Researcher: The target is bS16, a protein of the bacterial small ribosomal subunit. The site mixes charged side chains with hydrophobic ones across helices, strands and loops, so a binder must cover nonpolar surface while finding partners for the polar groups it takes out of water.

The target sequence is: MAVKLRLKRMGAKQKPYYRIVAADSRASRDGKFIEIVGTYNPLLDKDKVTLDEEKIIGWLKNGALPTATVKSILSDAGVWAKFKEVKTTKKEEKKTKESGE

The starting design, a minibinder of 85 residues, is: SNQALYEELIQEVMLIVFNFLKAGGKEETIEKYAREFEVVFRRYNREVQRMMLEELKAMANSAEAEIDRKFLEELVRVAERILSQ

Structure prediction before any mutation:
């Protein structure tokens, strides 16, 4: 099952609003998604993005692939760095000790 | 299908919008991001382009900040120009 983190268009025809969803890339055509993990509303003056970091990091650890847009949002919010920090910290600590020599 | 292509275009355009906002949403950068939009927009067929134009119009009418509205209106103008060709 190939899971993507992608934007899903919501809201009224004249008031677009987007959710960030985890969805199977092949089966999501019917509007079906596994769960909502955030929102992106570029039309607000403030608070354009909300993210459920725990859910997002869980999906990323399980191999979910964000679209370029979602990855950019996650990077800006620091969630991408948190995901990479968990995976990289043990390797960086070992590599840093060796490099410091 | 055109619906699937439209969903791809939505992702790409929302990235451009996000990058505009991340760069500070400055009036002087509108032309830069509108050029990026044009490159992306031209890759799709007319039916998908019309769908995107209607979304951009809706977004421009709903934007709370004037600078965001100005940017989205420029995207509308670019889309209308391309569709008139």
């Amino acid at each position: 099952m190939a899971v993507k983190l992608r934007l899903k268009r919501m809201g009224a025809k004249q008031k677009p609003y987007y959710r960030i969803v985890a969805a199977d890339s092949r089966a999501s055509r019917d509007g079906k998604f596994i769960e909502i993990v955030g929102t992106y509303n570029p039309l607000l003056d403030k608070d354009k993005v909300t993210l459920d970091e725990e859910k997002i990091i869980g999906w990323l650890k399980n191999g979910a692939l964000p679209t370029a847009t979602v990855k950019s949002i996650l990077s800006d919010a620091g969630v991408w760095a948190k995901f990479k920090e968990v995976k990289t910290t043990k390797k960086e600590e070992k590599k840093t000790k060796e490099s410091g020599e | 299908s055109n619906q699937a292509l439209y969903e791809e275009l939505i992702q790409e355009v929302m990235l451009i919008v996000f990058n505009f906002l991340k760069a500070g949403g400055k009036e002087e950068t509108i032309e830069k991001y509108a050029r990026e939009f044009e490159v992306v927009f031209r890759r799709y067929n007319r039916e998908v382009q019309r769908m995107m134009l209607e979304e951009l119009k809706a977004m421009a009418n709903s934007a709370e900040a004037e600078i965001d509205r100005k940017f989205l209106e420029e995207l509308v103008r670019v889309a209308e120009r391309i569709l008139s060709q």

Modeller: Every structure and every effect on binding discussed here is computed rather than measured. The starting design has no reliably predicted position on the target.

Researcher: How does A65T rate as a change to the binder?

Modeller: Highly beneficial, the prediction says. The binder now takes a definite position, with its loop residue T65 against the target's D45. Threonine may help shape the loop, though that contact hardly explains so large a gain. This variant becomes the running best.

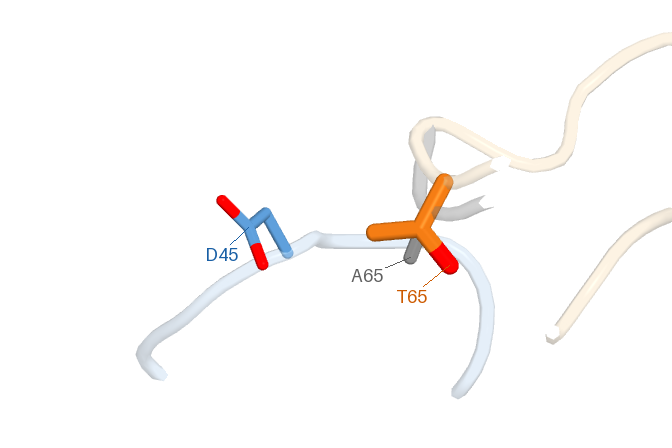
A65T beside target D45, with the old side chain gray, the new one orange and target residues blue. Dashes in these pictures mark polar contacts in a single prediction; a bond that most other predictions lack is treated as absent in the text.

Researcher: True or false: relative to the running best, A63L is predicted to favor binding.

Modeller: False; it is predicted to disfavor it. This loop alanine only grazes the target's L43. Leucine packs against it, but neighboring binder E64 loses its hydrogen bonds to the backbone of target L43 and D45 and its contact with L44, and sits near D45's like charge. That probably outweighs the added packing.

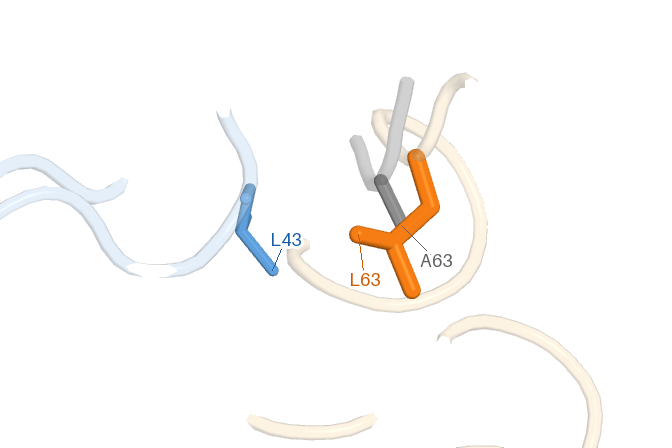
A63L beside target L43.

Researcher: If we make A58R, do we lose predicted affinity?

Modeller: Yes, it falls steeply. A58, on the binder's third helix, rests against the target's Q14 and P16. With arginine, the binder cannot be placed reliably. The long, charged side chain probably lacks room where a methyl group fits.

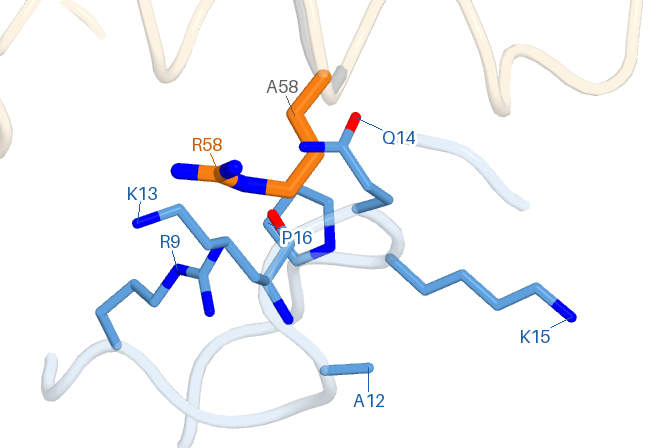
A58R overlaid on the earlier pose, near target K13, Q14, K15 and P16.

Researcher: Is the L15Q variant expected to bind more tightly or more loosely than the running best?

Modeller: Far more loosely, as modelled. L15, on the binder's first helix, lies against the target's T69, and glutamine leaves the complex uncertain. A polar amide presumably cannot reproduce leucine's nonpolar fit.

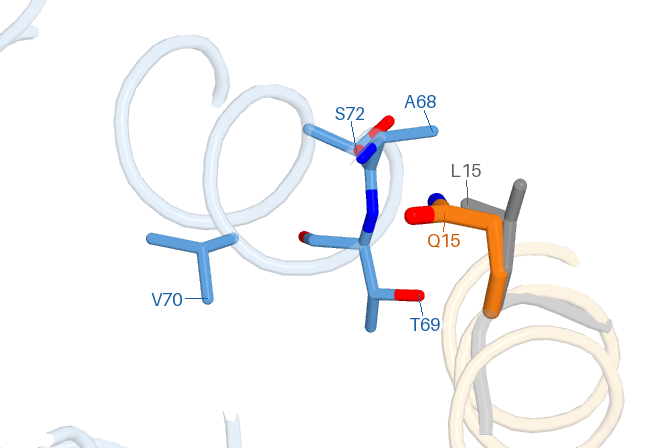
L15Q overlaid on the earlier pose, near target A68, T69, V70 and S72.

Researcher: How would you rate E55F?

Modeller: Very harmful to predicted binding. E55, on the binder's third helix, packs against target R9 and P16, forms a salt bridge with R9 and hydrogen bonds to Y18. Phenylalanine can make neither polar interaction, which may be why no convincing complex emerges.

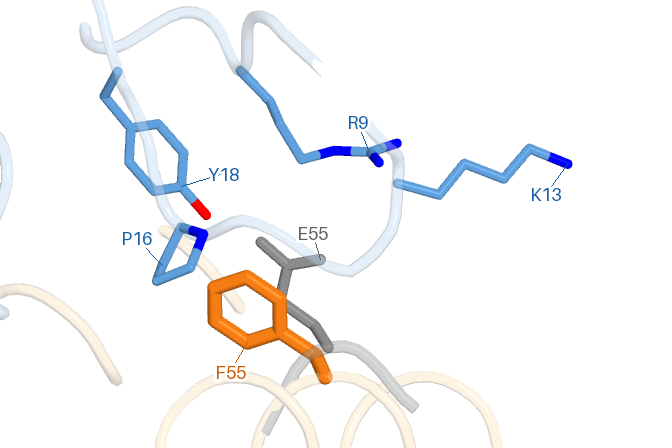
E55F among target R9, K13, P16 and Y18.

Researcher: True or false: F18L improves modelled binding.

Modeller: False; it weakens it. The binder's F18, on the first helix, spans target Y40, S72, I73 and D76, and its backbone hydrogen bonds to Y40. Leucine keeps only the packing with Y40 and S72. Binder K22 gains a hydrogen bond to S72, apparently too little to replace the ring's coverage.

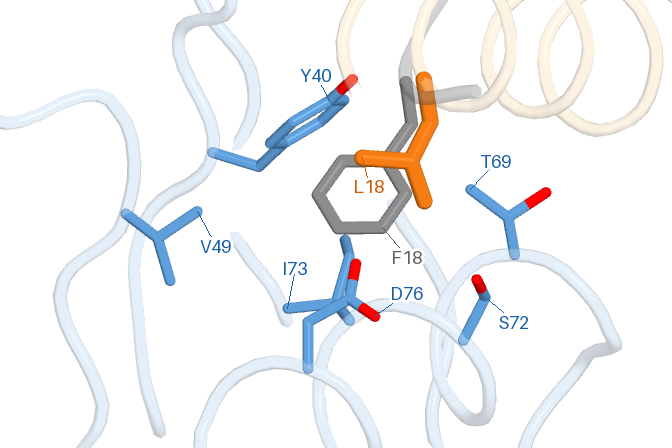
F18L among target Y40, S72, I73 and D76.

Researcher: Does L21E cost us affinity in the prediction?

Modeller: Yes, a great deal. L21, on the binder's first helix, touches the target's P42 and K48. Glutamate could in principle pair with that lysine, but the binder loses its defined position. This running best may depend on the leucine's packing.

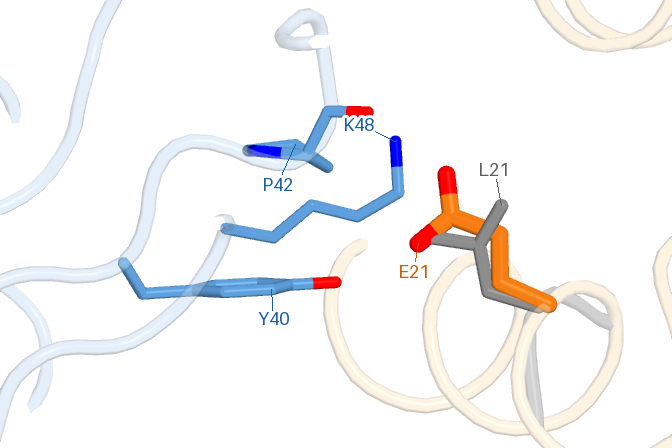
L21E overlaid on the earlier pose, near target Y40, P42 and K48.

Researcher: Is predicted binding tighter or looser with E7R?

Modeller: Much looser. E7, early in the binder's first helix, makes a salt bridge with the target's R6. Reversing the charge leaves no dependable arrangement, plausibly because attraction to a basic patch becomes repulsion.

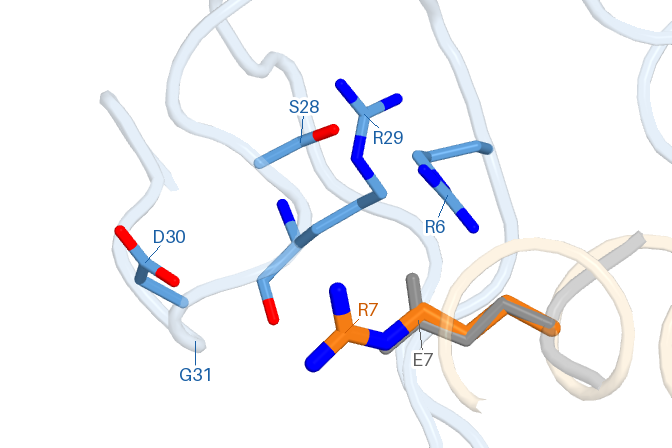
E7R overlaid on the earlier pose, near target R6, R29 and D30.

Researcher: Rate V17Y as a substitution.

Modeller: Strongly harmful, by the computation. The binder's V17, on the first helix, sits against target P42, and with tyrosine the placement becomes unreliable. The ring is probably too bulky to lie beside that loop.

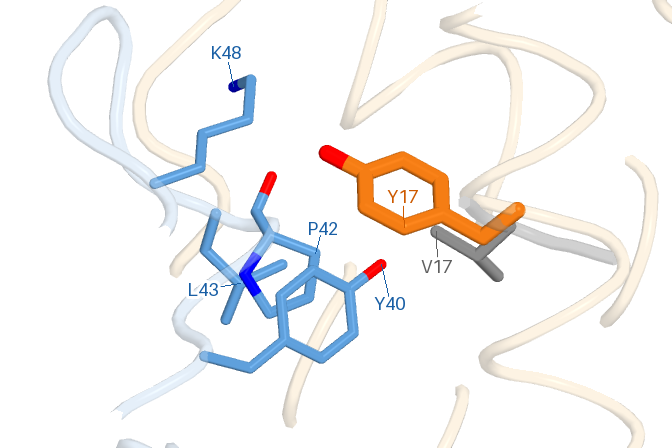
V17Y overlaid on the earlier pose, near target Y40, P42, L43 and K48.

Researcher: True or false: L21D is expected to favor binding.

Modeller: False; it is expected to disfavor it strongly. Without leucine against the target's P42 and K48, the binder again finds no clear seat. In this version of the design, an acidic group seems unable to make up for that packing.

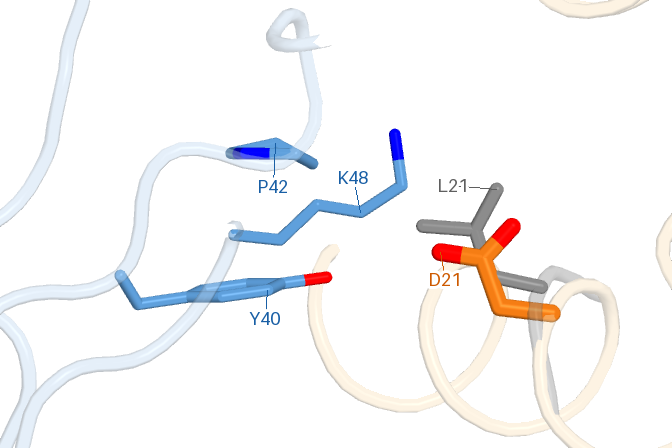
L21D overlaid on the earlier pose, near target Y40, P42 and K48.

Researcher: If we make L21M, does computed affinity fall?

Modeller: Yes, though less than with the acids. Methionine keeps the contact with target P42 but loses K48. Binder M14 and K22 also leave target Y40 and D76 respectively, and binder S62 loses its hydrogen bond to the backbone of target Q14. The different shape may shift the whole binder.

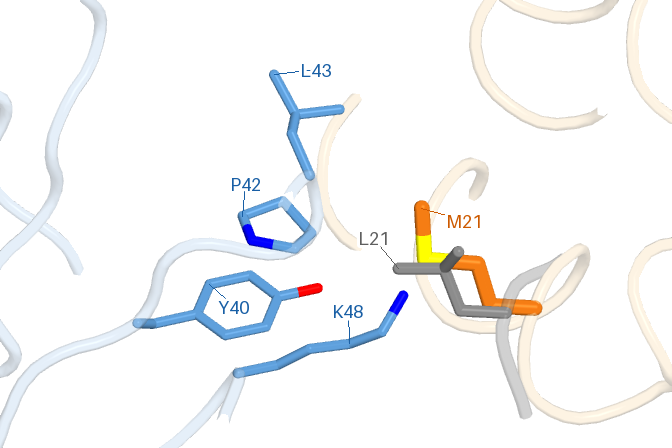
L21M among target Y40, P42, L43 and K48.

Researcher: Does Q11E bind more tightly or more loosely in the prediction?

Modeller: Far more tightly. Q11, on the binder's first helix, packs against target L7 and hydrogen bonds to L7's backbone and to T67, while its own backbone bonds to T69. Glutamate keeps all this, adding packing with T67 and a side-chain hydrogen bond to T69. A carboxylate accepts hydrogen bonds at both oxygens, which probably suits these donors. Q11E joins A65T in the running best.

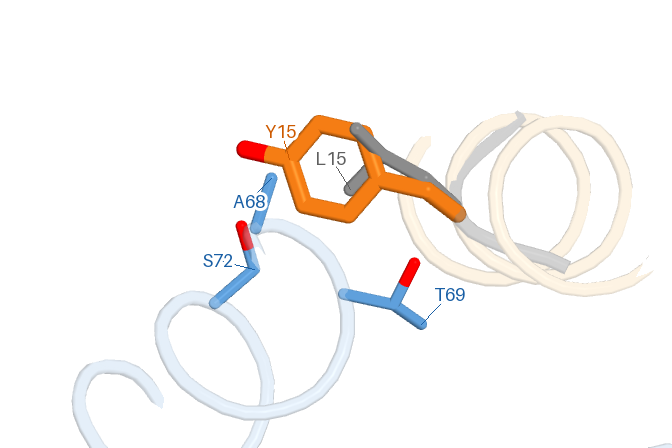
L15Y overlaid on the earlier pose, near target A68, T69 and S72.

Researcher: In sequence, L15Y comes before Q11E. How does it rate against the running best that carries A65T alone?

Modeller: Very harmful to predicted binding. Replacing the binder leucine that rests on target T69 leaves no trustworthy complex, probably because the ring does not fit there. Leucine stays, and Q11E then gives the gain just described.

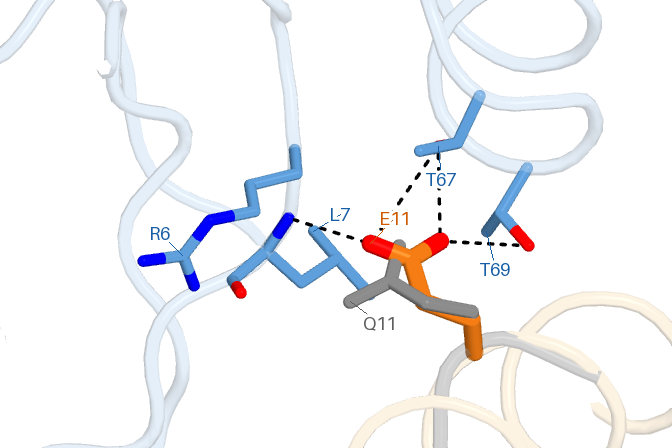
Q11E among target R6, L7, T67 and T69.

Researcher: True or false: with Q11E in place, L21D favors predicted binding.

Modeller: True. Aspartate gives up target P42 but stays against K48 and forms a salt bridge with it. Binder M14 and V17 lose their contacts with target Y40 and P42 respectively, and binder E64 trades packing on target D45 for L43. Only Q11E separates this from the earlier L21D variant, so its hydrogen bonds may hold the binder well enough for the salt bridge to pay off. L21D is carried forward.

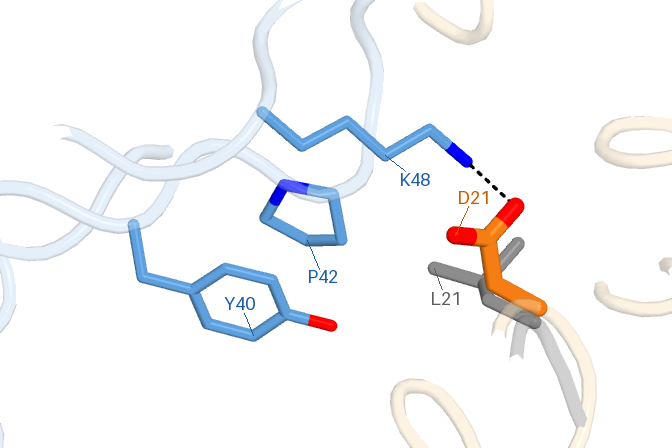
L21D among target Y40, P42 and K48.

Researcher: Do we lose modelled affinity with L15I?

Modeller: Yes, it drops sharply. Leucine touches target T69, while isoleucine reaches A68 and S72 as well, so the contacts do not explain the loss. Branching next to the backbone may sit poorly at this point in the helix.

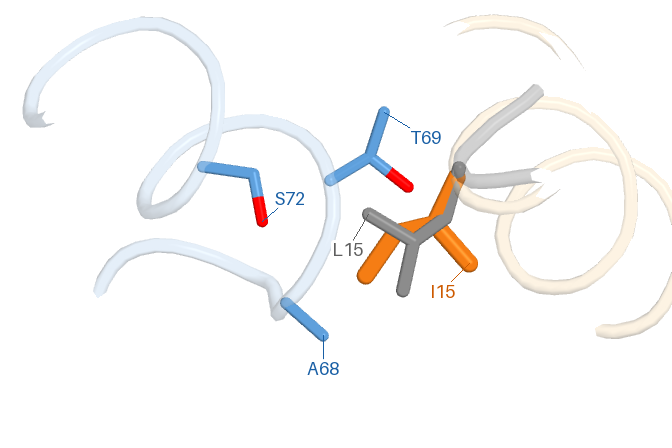
L15I beside target A68, T69 and S72.

Researcher: Is K22Q predicted to bind more tightly or more loosely?

Modeller: Much more loosely. K22, on the binder's first helix, lies against the target's D76, and glutamine leaves the binder's position in doubt. Lysine's positive charge probably matters beside that acid, even without a direct salt bridge.

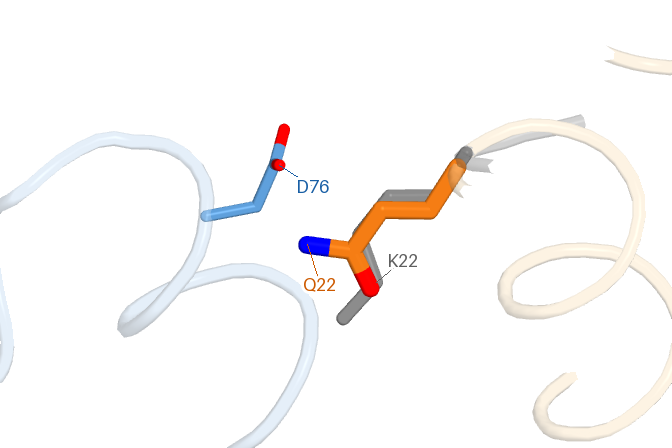
K22Q overlaid on the earlier pose, near target D76.

Researcher: How does F18L rate on the present running best?

Modeller: Severely harmful, as predicted. Leucine reaches target Y40, S72 and I73, but loses D76 and the backbone hydrogen bond to Y40. Binder E64 also stops packing against target L43. Binder M14 regains target Y40 and binder K22 forms a salt bridge with target D76, yet these apparently cannot replace the broad aromatic face.

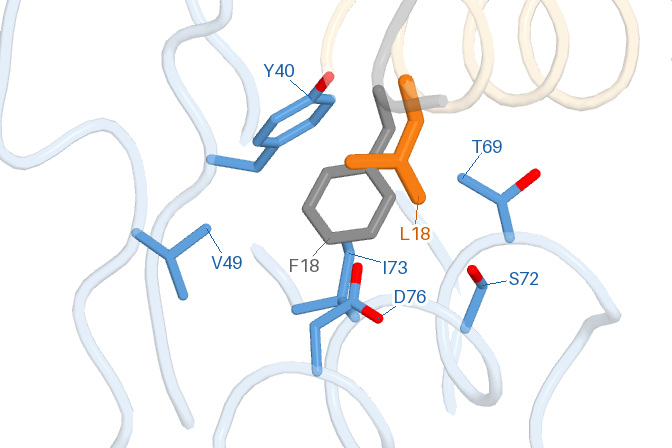
F18L among target Y40, S72, I73 and D76.

Researcher: True or false: E7W would favor binding, as computed.

Modeller: False; predicted binding is about the same. The binder's E7 now pairs with target R29. Tryptophan gives up that salt bridge but lies against target R9 and R29 and hydrogen bonds to D30, while binder M14 picks up target Y40. Aromatic rings pack well with arginine, so the exchange may be roughly even. The running best keeps E7.

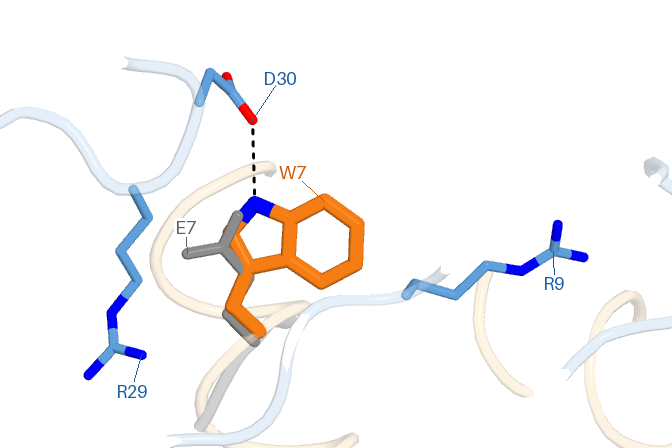
E7W beside target R9, R29 and D30.

Researcher: If we make T65P, do we lose predicted affinity?

Modeller: No, it is roughly kept. Proline retains the contact with target D45 and adds L44, while binder E64 loses its packing against target L43. These changes may cancel, and T65 stays.

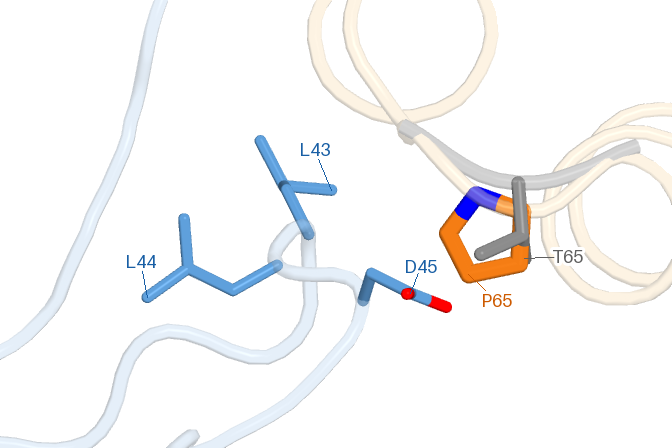
T65P beside target L43, L44 and D45.

Researcher: Which design is best overall?

Modeller: The one carrying A65T, Q11E and L21D. It is predicted to bind far better than the start, with a confidently modelled interface.

Its sequence is: SNQALYEELIEEVMLIVFNFDKAGGKEETIEKYAREFEVVFRRYNREVQRMMLEELKAMANSAETEIDRKFLEELVRVAERILSQ

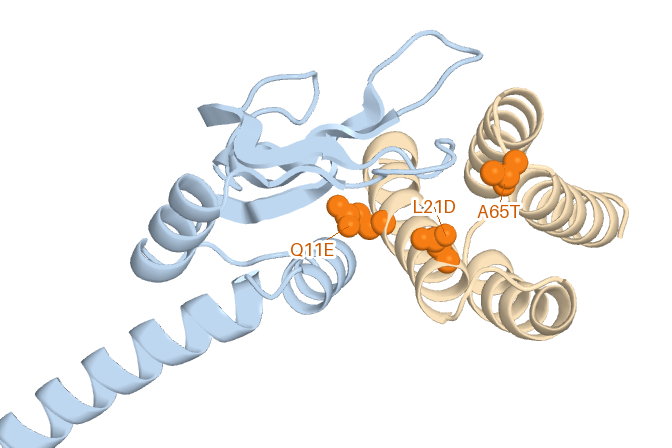
The final complex, with the target pale blue, the binder pale orange and the side chains changed by Q11E, L21D and A65T as orange spheres.

Researcher: What does this target want from a binder?

Modeller: The predictions favor a first helix that combines matched polar groups with closely fitting hydrophobic ones. Binder position 11 does best as glutamate, hydrogen bonding to target L7, T67 and T69. Position 15 favors leucine against target T69, position 18 a phenylalanine across target Y40, S72, I73 and D76, and position 22 a lysine beside D76. Position 7 accepts glutamate or tryptophan near the target's arginines. Position 21 favors aspartate against target K48 only with binder E11 present; without it, leucine does best.

On the binder's third helix, they favor acidic E55 facing target R9 and Y18, and small A58 against target Q14 and P16. In the following loop, binder E64 hydrogen bonds to the target backbone at L43 and D45, and threonine or proline serves at position 65.

They disfavor extra bulk at binder positions 17, 58 and 63, arginine at 7, removing the charge at 22 or 55, and even conservative substitutions at 15 and 18. Added contacts alone do not ensure better predicted binding, and a substitution's effect can reverse once another part of the interface changes.